Engineer: The target is the pyocin-S1 immunity protein from Pseudomonas aeruginosa: MKSKISEYTEKEFLEFVEDIYTNNKKKFPTEESHIQAVLEFKKLTEHPSGSDLLYYPNENREDSPAGVVKEVKEWRASKGLPGFKAG

The starting antibody Fv, numbered sequentially along each chain, is: VH: QVQLVQSGAEVKKPGASVKVSCKGSGYFSDDERIHWVRQAPGQRLEWIGEIRLGNGTTRYNQKFKGRVTLTVDISASTAYMELSSLRSEDTAVYYCARSYNFRLRFSIWGQGTLVTVSS VL: DVVMTQSPLSLPVTPGEPASISCRSSQSLVRKRGFHQLNWYLQKPGQSPQLLIYGVTRRKSGVPDRFSGSGSGTDFTLKISRVEAEDVGVYYCMQTLRRHPTFGQGTKVEIK

Here is the predicted structure of the unmutated complex.
């Protein structure tokens, strides 16, 4: 089980965010499983905005899974935190 | 299971301030938010702002710029809304509402507090 | 601000008959399917609003299955398959896009 964002490629993380955004029922068959996925997103990103990245994007970036991943990537780089796995 | 109980009705003059309390029956988790919504007579519901209970972070509807302050007393399980420089158009029922976790679903509402502003 | 427009504003119904309420937003509420930012509330006479439907189609626990929501983009509908006396009140749609919820004008449902 992946426990750190550096264990994800950018593509893998984008797919995870897309599944959350679309509420993929195969991945998240219950409301509780979808909530747990959002909590996992908060834990993996460590971003101070937490779930707001998903639900309340800032006006200055794209309201999409790609926009979320870009913001996470850029914020973590600005803090010197590990980024996504190469690949 | 969780209830929100608001303070009683208030009558105020223009220019005054009002502070409405919203007491929860259970422990507030750090990721929950209390929202404030008002309804003037015959008007639609209007969102005023929110406060994040875990860290006190607030967001306000810019329409109320500089006149609204949201606070929370965690130890008393009570949120407060203070609205200053009152005008007659601020006459409304003011509701607090709790969103479950990080989603804006207002699933639990206080009973409402009538604030009347008249000269 | 996202403007929410409901129609009709007044909806007299005969008990047992269906009712349909329209809600239109001034901009799309859909960001990648699954993140629908539209909820429905009922405010019964003398009461606080109560949540009926969230995420366009999802009933809150305890809400009867005669209530259903549908729609996408800018156009949304709440349907009551068989109106009962307890369903009277004002129905509001609410959007949550851009961290600033806004409500429709309300649709008053009453027994004729």
């Amino acid at each position: 089980m992946k426990s750190k964002i550096s264990e994800y490629t950018e593509k893998e993380f984008l797919e995870f965010v897309e599944d959350i955004y679309t509420n993929n029922k195969k991945k998240f068959p219950t409301e509780e499983s979808h909530i747990q996925a959002v909590l996992e997103f908060k834990k993996l990103t460590e971003h101070p905005s937490g779930s707001d990245l998903l639900y309340y994007p800032n006006e200055n970036r794209e309201d999409s899974p790609a926009g979320v991943v870009k913001e996470v990537k850029e914020w973590r780089a600005s803090k010197g935190l590990p980024g996504f796995k190469a690949g | 299971q969780v209830q929100l109980v608001q303070s009683g009705a208030e009558v105020k003059k223009p220019g005054a301030s009002v502070k409405v309390s919203c007491k929860g029956s259970g422990y507030f988790s750090d990721d929950e938010r209390i929202h404030w919504v008002r309804q003037a007579p015959g008007q639609r519901l209007e969102w005023i702002g929110e406060i994040r209970l875990g860290n006190g972070t607030t967001r306000y509807n810019q329409k109320f710029k500089g006149r609204v302050t949201l606070t929370v007393d965690i130890s008393a399980s009570t949120a407060y809304m203070e609205l200053s420089s009152l005008r007659s158009e601020d006459t409304a029922v003011y509701y607090c509402a709790r969103s479950y976790n990080f989603r804006l679903r207002f699933s639990i509402w206080g009973q409402g507090t009538l604030v009347t502003v008249s000269s | 601000d996202v403007v929410m427009t409901q129609s009709p504003l007044s909806l007299p119904v005969t008990p047992g008959e269906p009712a349909s309420i329209s809600c239109r937003s001034s901009q799309s509420l859909v960001r990648k399917r699954g993140f629908h930012q539209l909820n429905w509330y009922l405010q019964k006479p003398g009461q606080s609003p109560q949540l009926l439907i969230y995420g366009v189609t999802r009933r809150k626990s305890g809400v009867p299955d005669r209530f259903s929501g549908s729609g996408s983009g800018t156009d949304f509908t709440l349907k009551i398959s068989r109106v009962e006396a307890e369903d009277v009140g004002v129905y509001y749609c609410m959007q949550t896009l851009r961290r600033h919820p806004t409500f429709g004008q309300g649709t008053k449902v009453e027994i004729k």

Analyst: All structures and binding effects here are computed by a model, not measured.

Engineer: What happens with heavy Phe102→Met/Arg103→His in CDR-H3, plus light Gly34→Gln in CDR-L1?

Analyst: The mutant is less likely to bind, by the model. Neither it nor the starting design can be placed reliably on the target, so no contacts explain the difference. The starting design remains the parent.

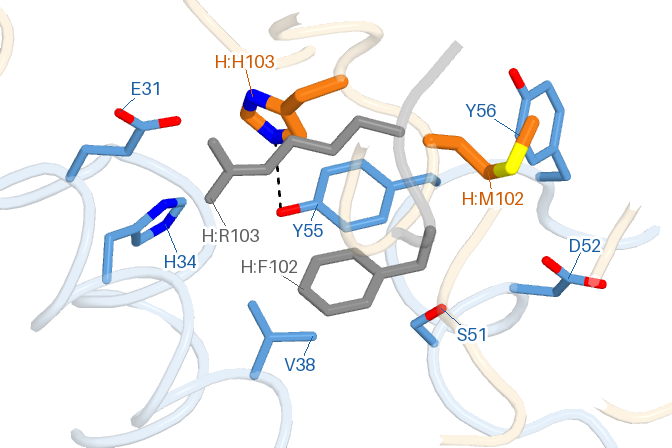
Heavy Phe102→Met/Arg103→His, with old side chains in gray, new ones in orange, and target residues including Glu31, His34 and Tyr55 in blue. Here and below, any dashes link polar atoms that lie close in one sampled model; the discussion ignores those that don't recur across predictions.

Engineer: And heavy Phe102→Val/Arg103→Tyr?

Analyst: That pair is predicted to be damaging. It shrinks one side chain and trades a positive charge for an aromatic ring, but the binding geometry stays uncertain and offers no explanation. The parent is unchanged.

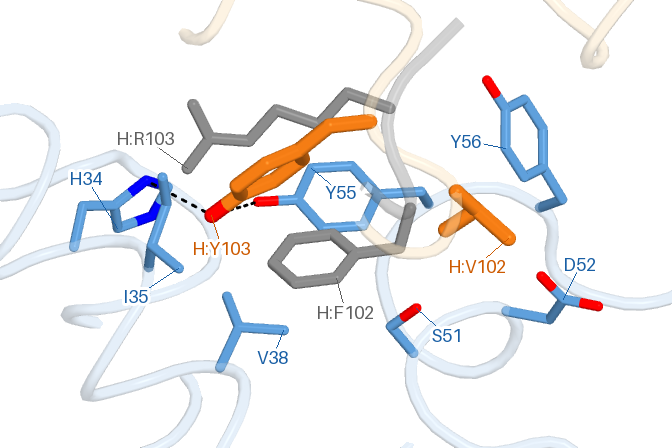
Heavy Phe102→Val/Arg103→Tyr with target His34, Ile35, Val38 and Tyr55.

Engineer: What about heavy Phe102→Val/Arg103→Tyr together with light Arg33→Ile in CDR-L1?

Analyst: This combination is predicted to be advantageous and becomes the parent. A defined complex emerges: heavy Val102 rests against target Val38 and Tyr55, heavy Tyr103 against target Ile35 and Tyr55, and light Ile33 against target Tyr21, Leu54 and Tyr55. Only light Ile33 separates this mutant from the previous one, so it makes the difference in this background. That hydrophobic patch probably accepts isoleucine more readily than arginine, whose charge is costly to bury.

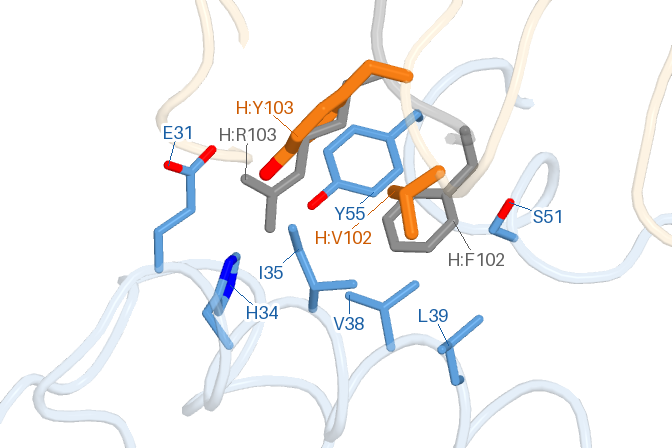
Heavy Phe102→Val/Arg103→Tyr with target Ile35, Val38, Leu39 and Tyr55.

Engineer: How does heavy Asn101→Met in CDR-H3 fare with light Arg99→His in CDR-L3?

Analyst: The model makes it far less likely to bind, and it is dropped. In the parent, heavy Asn101 only grazes target Ile35 and Leu39, while light Arg99 lies against target Tyr56 and forms a salt bridge with target Asp52. The mutant has no reliable placement. Histidine, shorter and mostly neutral, probably cannot keep that bridge, though the methionine may also contribute.

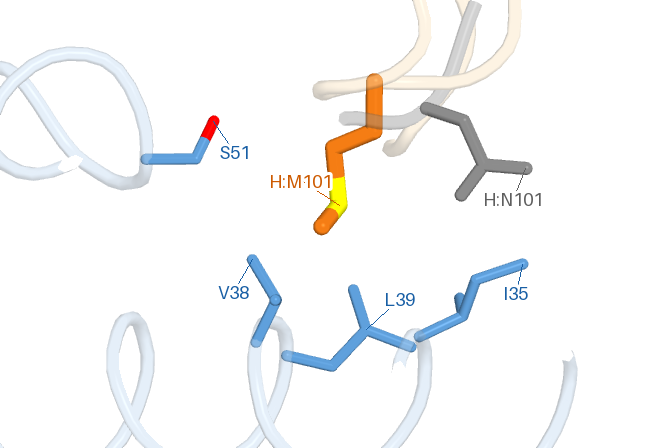
Heavy Asn101→Met with target Ile35, Val38, Leu39 and Ser51.

Engineer: What of heavy Tyr103→Arg with light Lys32→Pro/Thr96→Leu, in CDR-L1 and CDR-L3?

Analyst: The set is predicted to be damaging, so the parent stays. Heavy Arg103 gains a salt bridge to target Glu31 and a hydrogen bond to target His34, but gives up the tyrosine's packing against target Ile35 and Tyr55. Light Pro32 meets target Asp63 in place of Ser64, and light Leu96 settles against target Tyr56. The binder also shifts, and heavy Arg33 loses its bridge to target Asp52. No single substitution can be blamed.

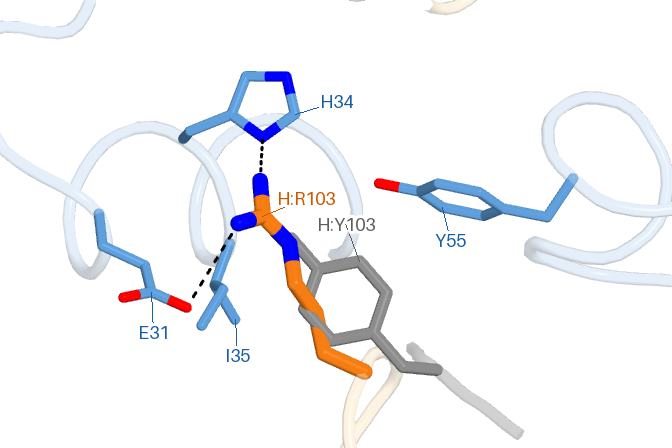
Heavy Tyr103→Arg with target Glu31, His34, Ile35 and Tyr55.

Engineer: And light Arg31→Trp/Gly34→Leu/Arg99→Ile?

Analyst: That is predicted to be severely damaging and is discarded. Light Arg31, in CDR-L1, normally hydrogen-bonds to the backbone of target Leu54 and Tyr55 and pairs with target Asp63. Light Gly34 bonds backbone to backbone with target Tyr21, and light Arg99 pairs with target Asp52. The mutant yields no dependable complex, plausibly because hydrophobic side chains cannot replace arginines facing acidic partners.

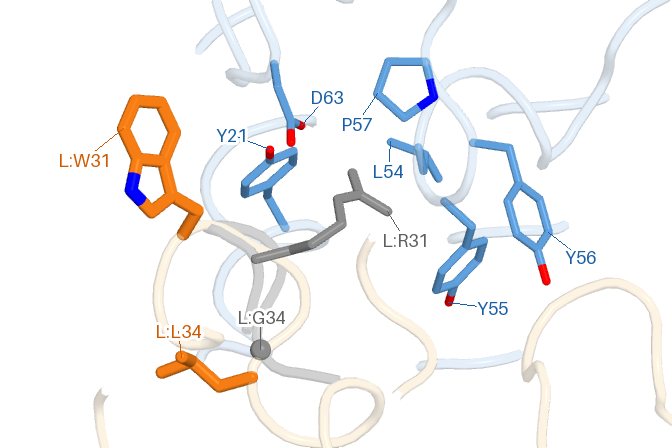
Light Arg31→Trp/Gly34→Leu with target Tyr21, Leu54, Tyr55 and Asp63.

Engineer: What does heavy Arg52→Ile in CDR-H2 do alongside light Gln37→Arg in CDR-L1?

Analyst: It is predicted to be tolerated, with no real gain, so the parent stands. Heavy Arg52 bonds to the backbone of target Pro48 and bridges to target Asp52, whereas isoleucine just brushes that proline. Light Arg37 keeps the glutamine's bond to the backbone of target Tyr55. The heavy Arg52 bridge therefore looks dispensable, unless the light substitution compensates.

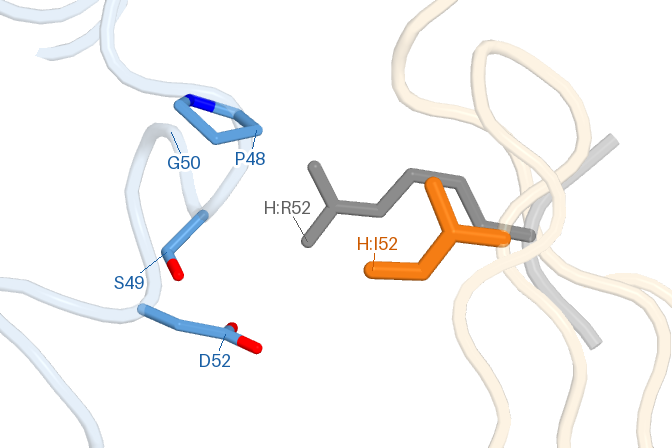
Heavy Arg52→Ile with target Pro48, Ser49, Gly50 and Asp52.

Engineer: How about heavy Arg52→Met with light Arg31→Trp/Arg99→His?

Analyst: Binding is far less likely, by the model, and nothing is kept. The substitutions remove arginines that pair with target Asp52 and Asp63, and the placement becomes unreliable. Since replacing heavy Arg52 is tolerated in the previous mutant, the light arginines are the likelier cause.

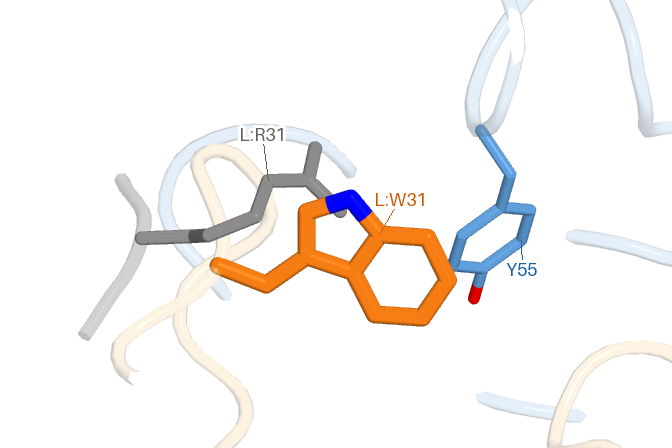
Light Arg31→Trp with target Tyr55, the parent overlaid on the mutant's pose.

Engineer: What comes of light Gly34→Ala/Thr96→Asn?

Analyst: The pair is predicted to be slightly advantageous and is carried forward. Light Ala34 keeps the backbone bond to target Tyr21 and adds packing against target Thr22. Light Asn96 lies against target Tyr56 and hydrogen-bonds to it, where threonine hardly reaches. Elsewhere, heavy Tyr103 gains a bond to target His34. Either small refinement could account for the gain.

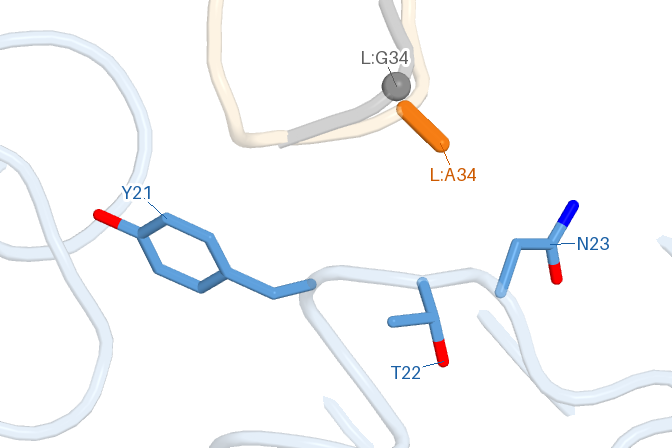
Light Gly34→Ala with target Tyr21, Thr22 and Asn23.

Engineer: And light Leu97→Ser, in CDR-L3?

Analyst: It is predicted to be damaging, so leucine stays. Leucine only skims target Tyr55 and Tyr56, and serine still skims the former, so direct contacts explain little. Leucine may support the neighboring loops, since heavy Tyr103 loses its packing against target Tyr55 in the mutant.

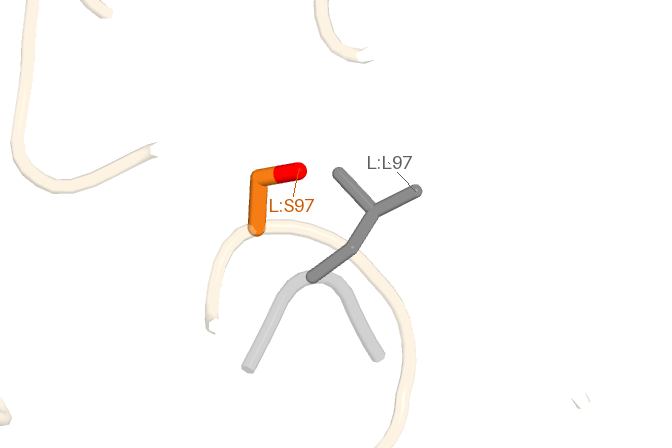
Light Leu97→Ser, with no target residue near enough to be drawn.

Engineer: What about light Gln37→Phe?

Analyst: By the model, this mutant is slightly more likely to bind, and it becomes the parent. Glutamine touches and hydrogen-bonds to target Tyr56, while phenylalanine leans on target Tyr55. Heavy Leu104 also gains contact with target Tyr56. Aromatic packing seems to repay the lost bond by a small margin.

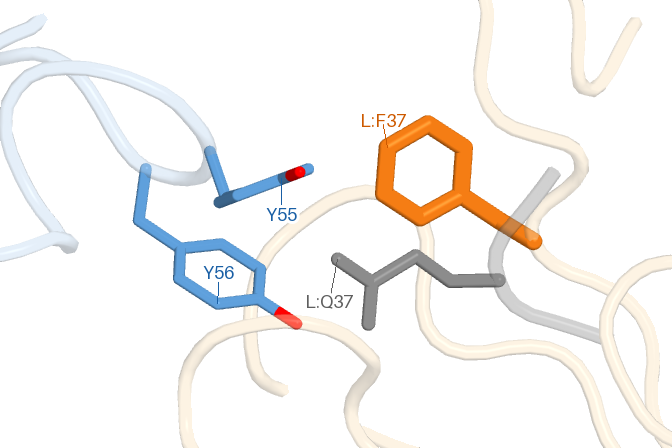
Light Gln37→Phe with target Tyr55 and Tyr56.

Engineer: How does heavy Gly54→Glu in CDR-H2 do with light Lys32→Pro?

Analyst: Together they are predicted to be advantageous, and both are kept. Heavy Glu54 forms a salt bridge with target Lys42, where glycine has no lasting contact. Light Pro32 sits against target Asp63, replacing a loosely engaged lysine, and may stiffen its loop. The credit cannot be divided, and the same proline appears in an earlier losing combination.

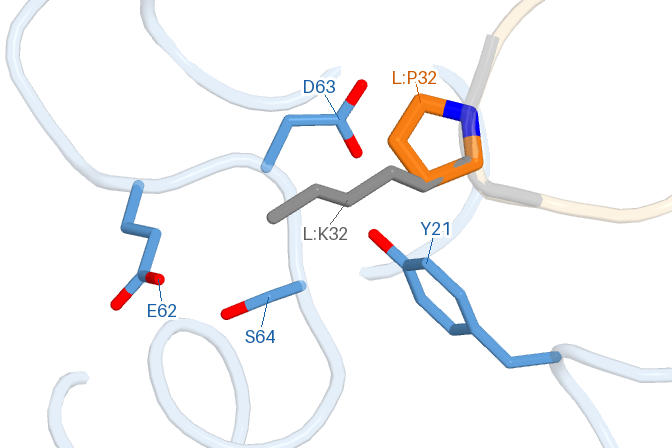
Light Lys32→Pro with target Tyr21, Glu62, Asp63 and Ser64.

Engineer: And heavy Thr57→Val/Ser99→Arg/Arg105→Glu, spanning CDR-H2 and CDR-H3?

Analyst: The model finds this mutant more likely to bind, making it the new parent. Its direct contacts hardly explain why: heavy Val57 has no steady partner, heavy Arg99 grazes target Ser51, and heavy position 105 trades faint contact with target Glu31 for faint contact with target Tyr56. The effect may be indirect, as light Phe37 now engages target Tyr55 and Tyr56, and heavy Glu50 no longer crowds the like-charged target Asp52.

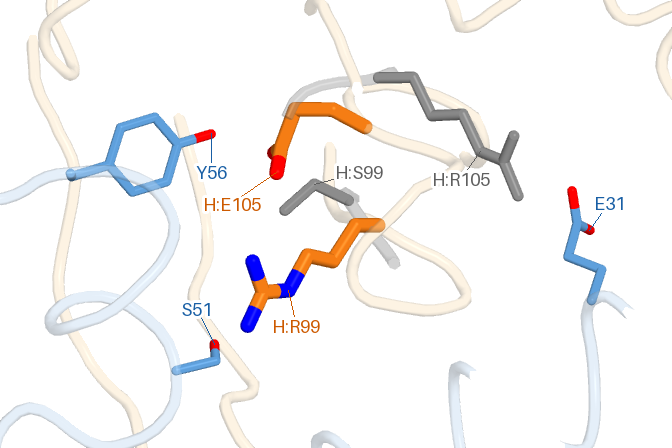
Heavy Ser99→Arg/Arg105→Glu with target Glu31, Ser51 and Tyr56.

Engineer: What does heavy Glu105→Tyr do alone?

Analyst: It is predicted to be damaging, and glutamate is retained. Tyrosine loses even the faint contact with target Tyr56. Elsewhere, heavy Asp31 loses its salt bridge to target Lys42, and heavy Val102 leaves target Tyr55. This position may matter through the arrangement of the loops more than through touching the target.

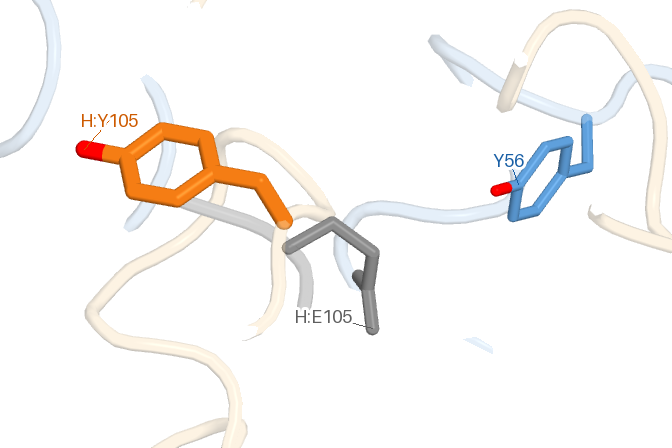
Heavy Glu105→Tyr with target Tyr56.

Engineer: What of heavy Gly56→Leu in CDR-H2 with light Phe37→Arg?

Analyst: Predicted binding is essentially unchanged, so the parent stays. Heavy position 56 makes no steady target contact either way. Light Arg37 preserves the packing against target Tyr55 and Tyr56 and adds a hydrogen bond to the latter. Its long chain and flat guanidinium group can apparently stand in for a ring.

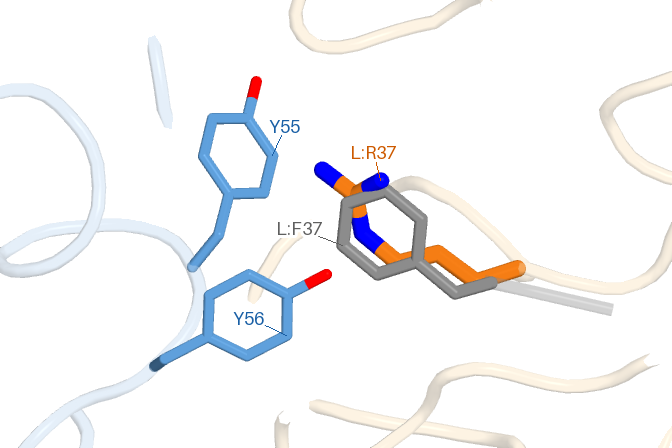
Light Phe37→Arg with target Tyr55 and Tyr56.

Engineer: And heavy Tyr103→Lys with light Arg31→Thr?

Analyst: This mutant is less likely to bind, by the model, and is set aside. Heavy Lys103 bridges to target Glu31 and keeps contact with target His34 and Ile35, but loses target Tyr55. Light Thr31 scarcely reaches target Asp63, giving up the arginine's salt bridge and backbone bonds. Either loss could matter, and again a new bridge to target Glu31 fails to rescue the combination.

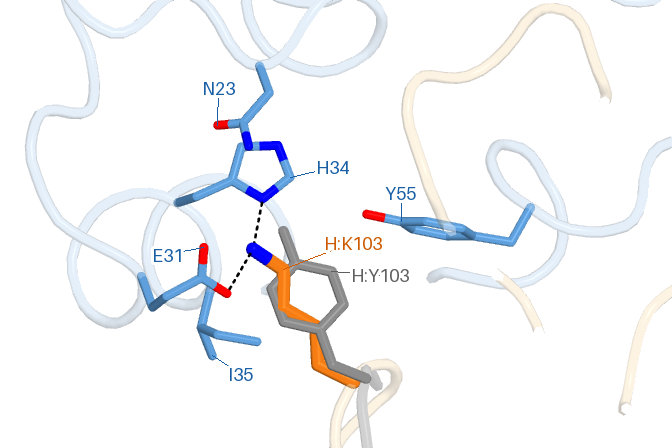
Heavy Tyr103→Lys with target Glu31, His34, Ile35 and Tyr55.

Engineer: How about heavy Asn55→Tyr in CDR-H2 with light Ile33→Val?

Analyst: The pair is predicted to be tolerated but does not displace the parent. Heavy Tyr55 rests on target Pro48, which asparagine only brushes. The smaller light Val33 holds target Tyr21 and Tyr55 but no longer reaches target Leu54. The gain and loss may cancel, or both may be minor.

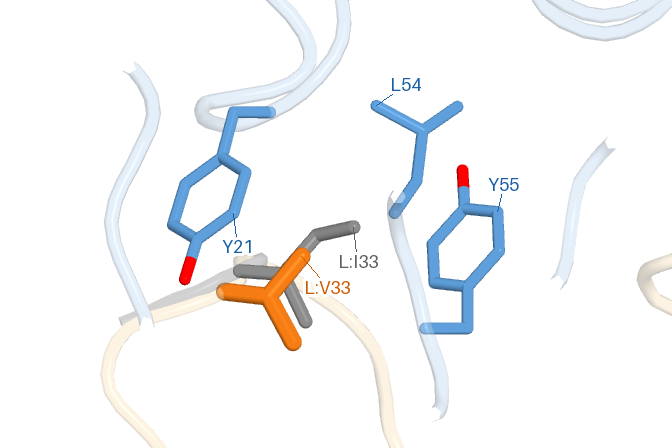
Light Ile33→Val with target Tyr21, Leu54 and Tyr55.

Engineer: What happens with heavy Val102→Phe and light Pro32→His/Phe37→Leu?

Analyst: They are predicted to be strongly damaging and are not kept. Heavy Phe102 reaches beyond target Tyr55 to target Ile35, Val38, Leu39 and Ser51, and light His32 adds a bond to the backbone of target Asp63. However, light Leu37 loses target Tyr55, light Ala34 loses target Thr22, and heavy Arg52 loses its bond to target Pro48. The bulkier ring may disturb the overall fit, but the contacts do not clearly explain so large a drop.

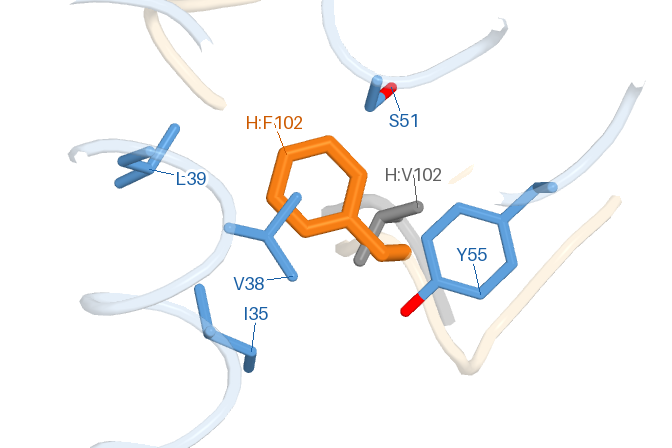
Heavy Val102→Phe with target Ile35, Val38, Leu39, Ser51 and Tyr55.

Engineer: Which design is best overall?

Analyst: It is the current parent, which the model finds far more likely to bind than the starting design. It carries heavy Gly54→Glu/Thr57→Val/Ser99→Arg/Phe102→Val/Arg103→Tyr/Arg105→Glu and light Lys32→Pro/Arg33→Ile/Gly34→Ala/Gln37→Phe/Thr96→Asn, and its interface is predicted with confidence.

Its sequence is: VH: QVQLVQSGAEVKKPGASVKVSCKGSGYFSDDERIHWVRQAPGQRLEWIGEIRLENGVTRYNQKFKGRVTLTVDISASTAYMELSSLRSEDTAVYYCARRYNVYLEFSIWGQGTLVTVSS VL: DVVMTQSPLSLPVTPGEPASISCRSSQSLVRPIAFHFLNWYLQKPGQSPQLLIYGVTRRKSGVPDRFSGSGSGTDFTLKISRVEAEDVGVYYCMQNLRRHPTFGQGTKVEIK

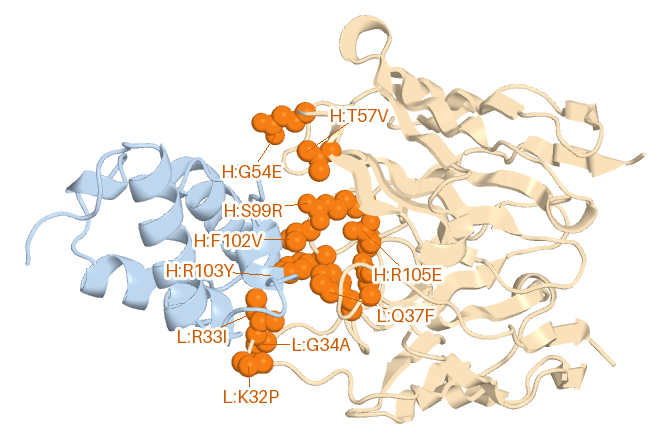
The whole final complex, with the target in pale blue, the binder in pale orange, and side chains that differ from the start as orange spheres.

Engineer: So what does this target want from a binder?

Analyst: The predictions favor hydrophobic packing around target Tyr55, bordered by matched charges. Light position 33 suits a branched hydrophobic residue facing target Tyr21 and Tyr55. Compact heavy Val102 and aromatic heavy Tyr103 join it, the latter also covering target His34 and Ile35. Light position 37 takes phenylalanine, or apparently arginine, against target Tyr55 and Tyr56. Small light Ala34 and hydrogen-bonding light Asn96 together add a little.

Around that center, the model favors arginines facing acidic residues: light Arg31 at target Asp63, and light Arg99 with heavy Arg33 and Arg52 at target Asp52. Light Tyr54 and Arg58 meet target Glu31, while acidic heavy Asp31 meets target Lys42.

The predictions disfavor combinations that remove light Arg31 or Arg99, put a positive charge at heavy position 103, or restore bulk at heavy position 102, although none of those changes is isolated. They also favor keeping light Leu97 and heavy Glu105, since a residue that hardly touches the target is not necessarily free to change.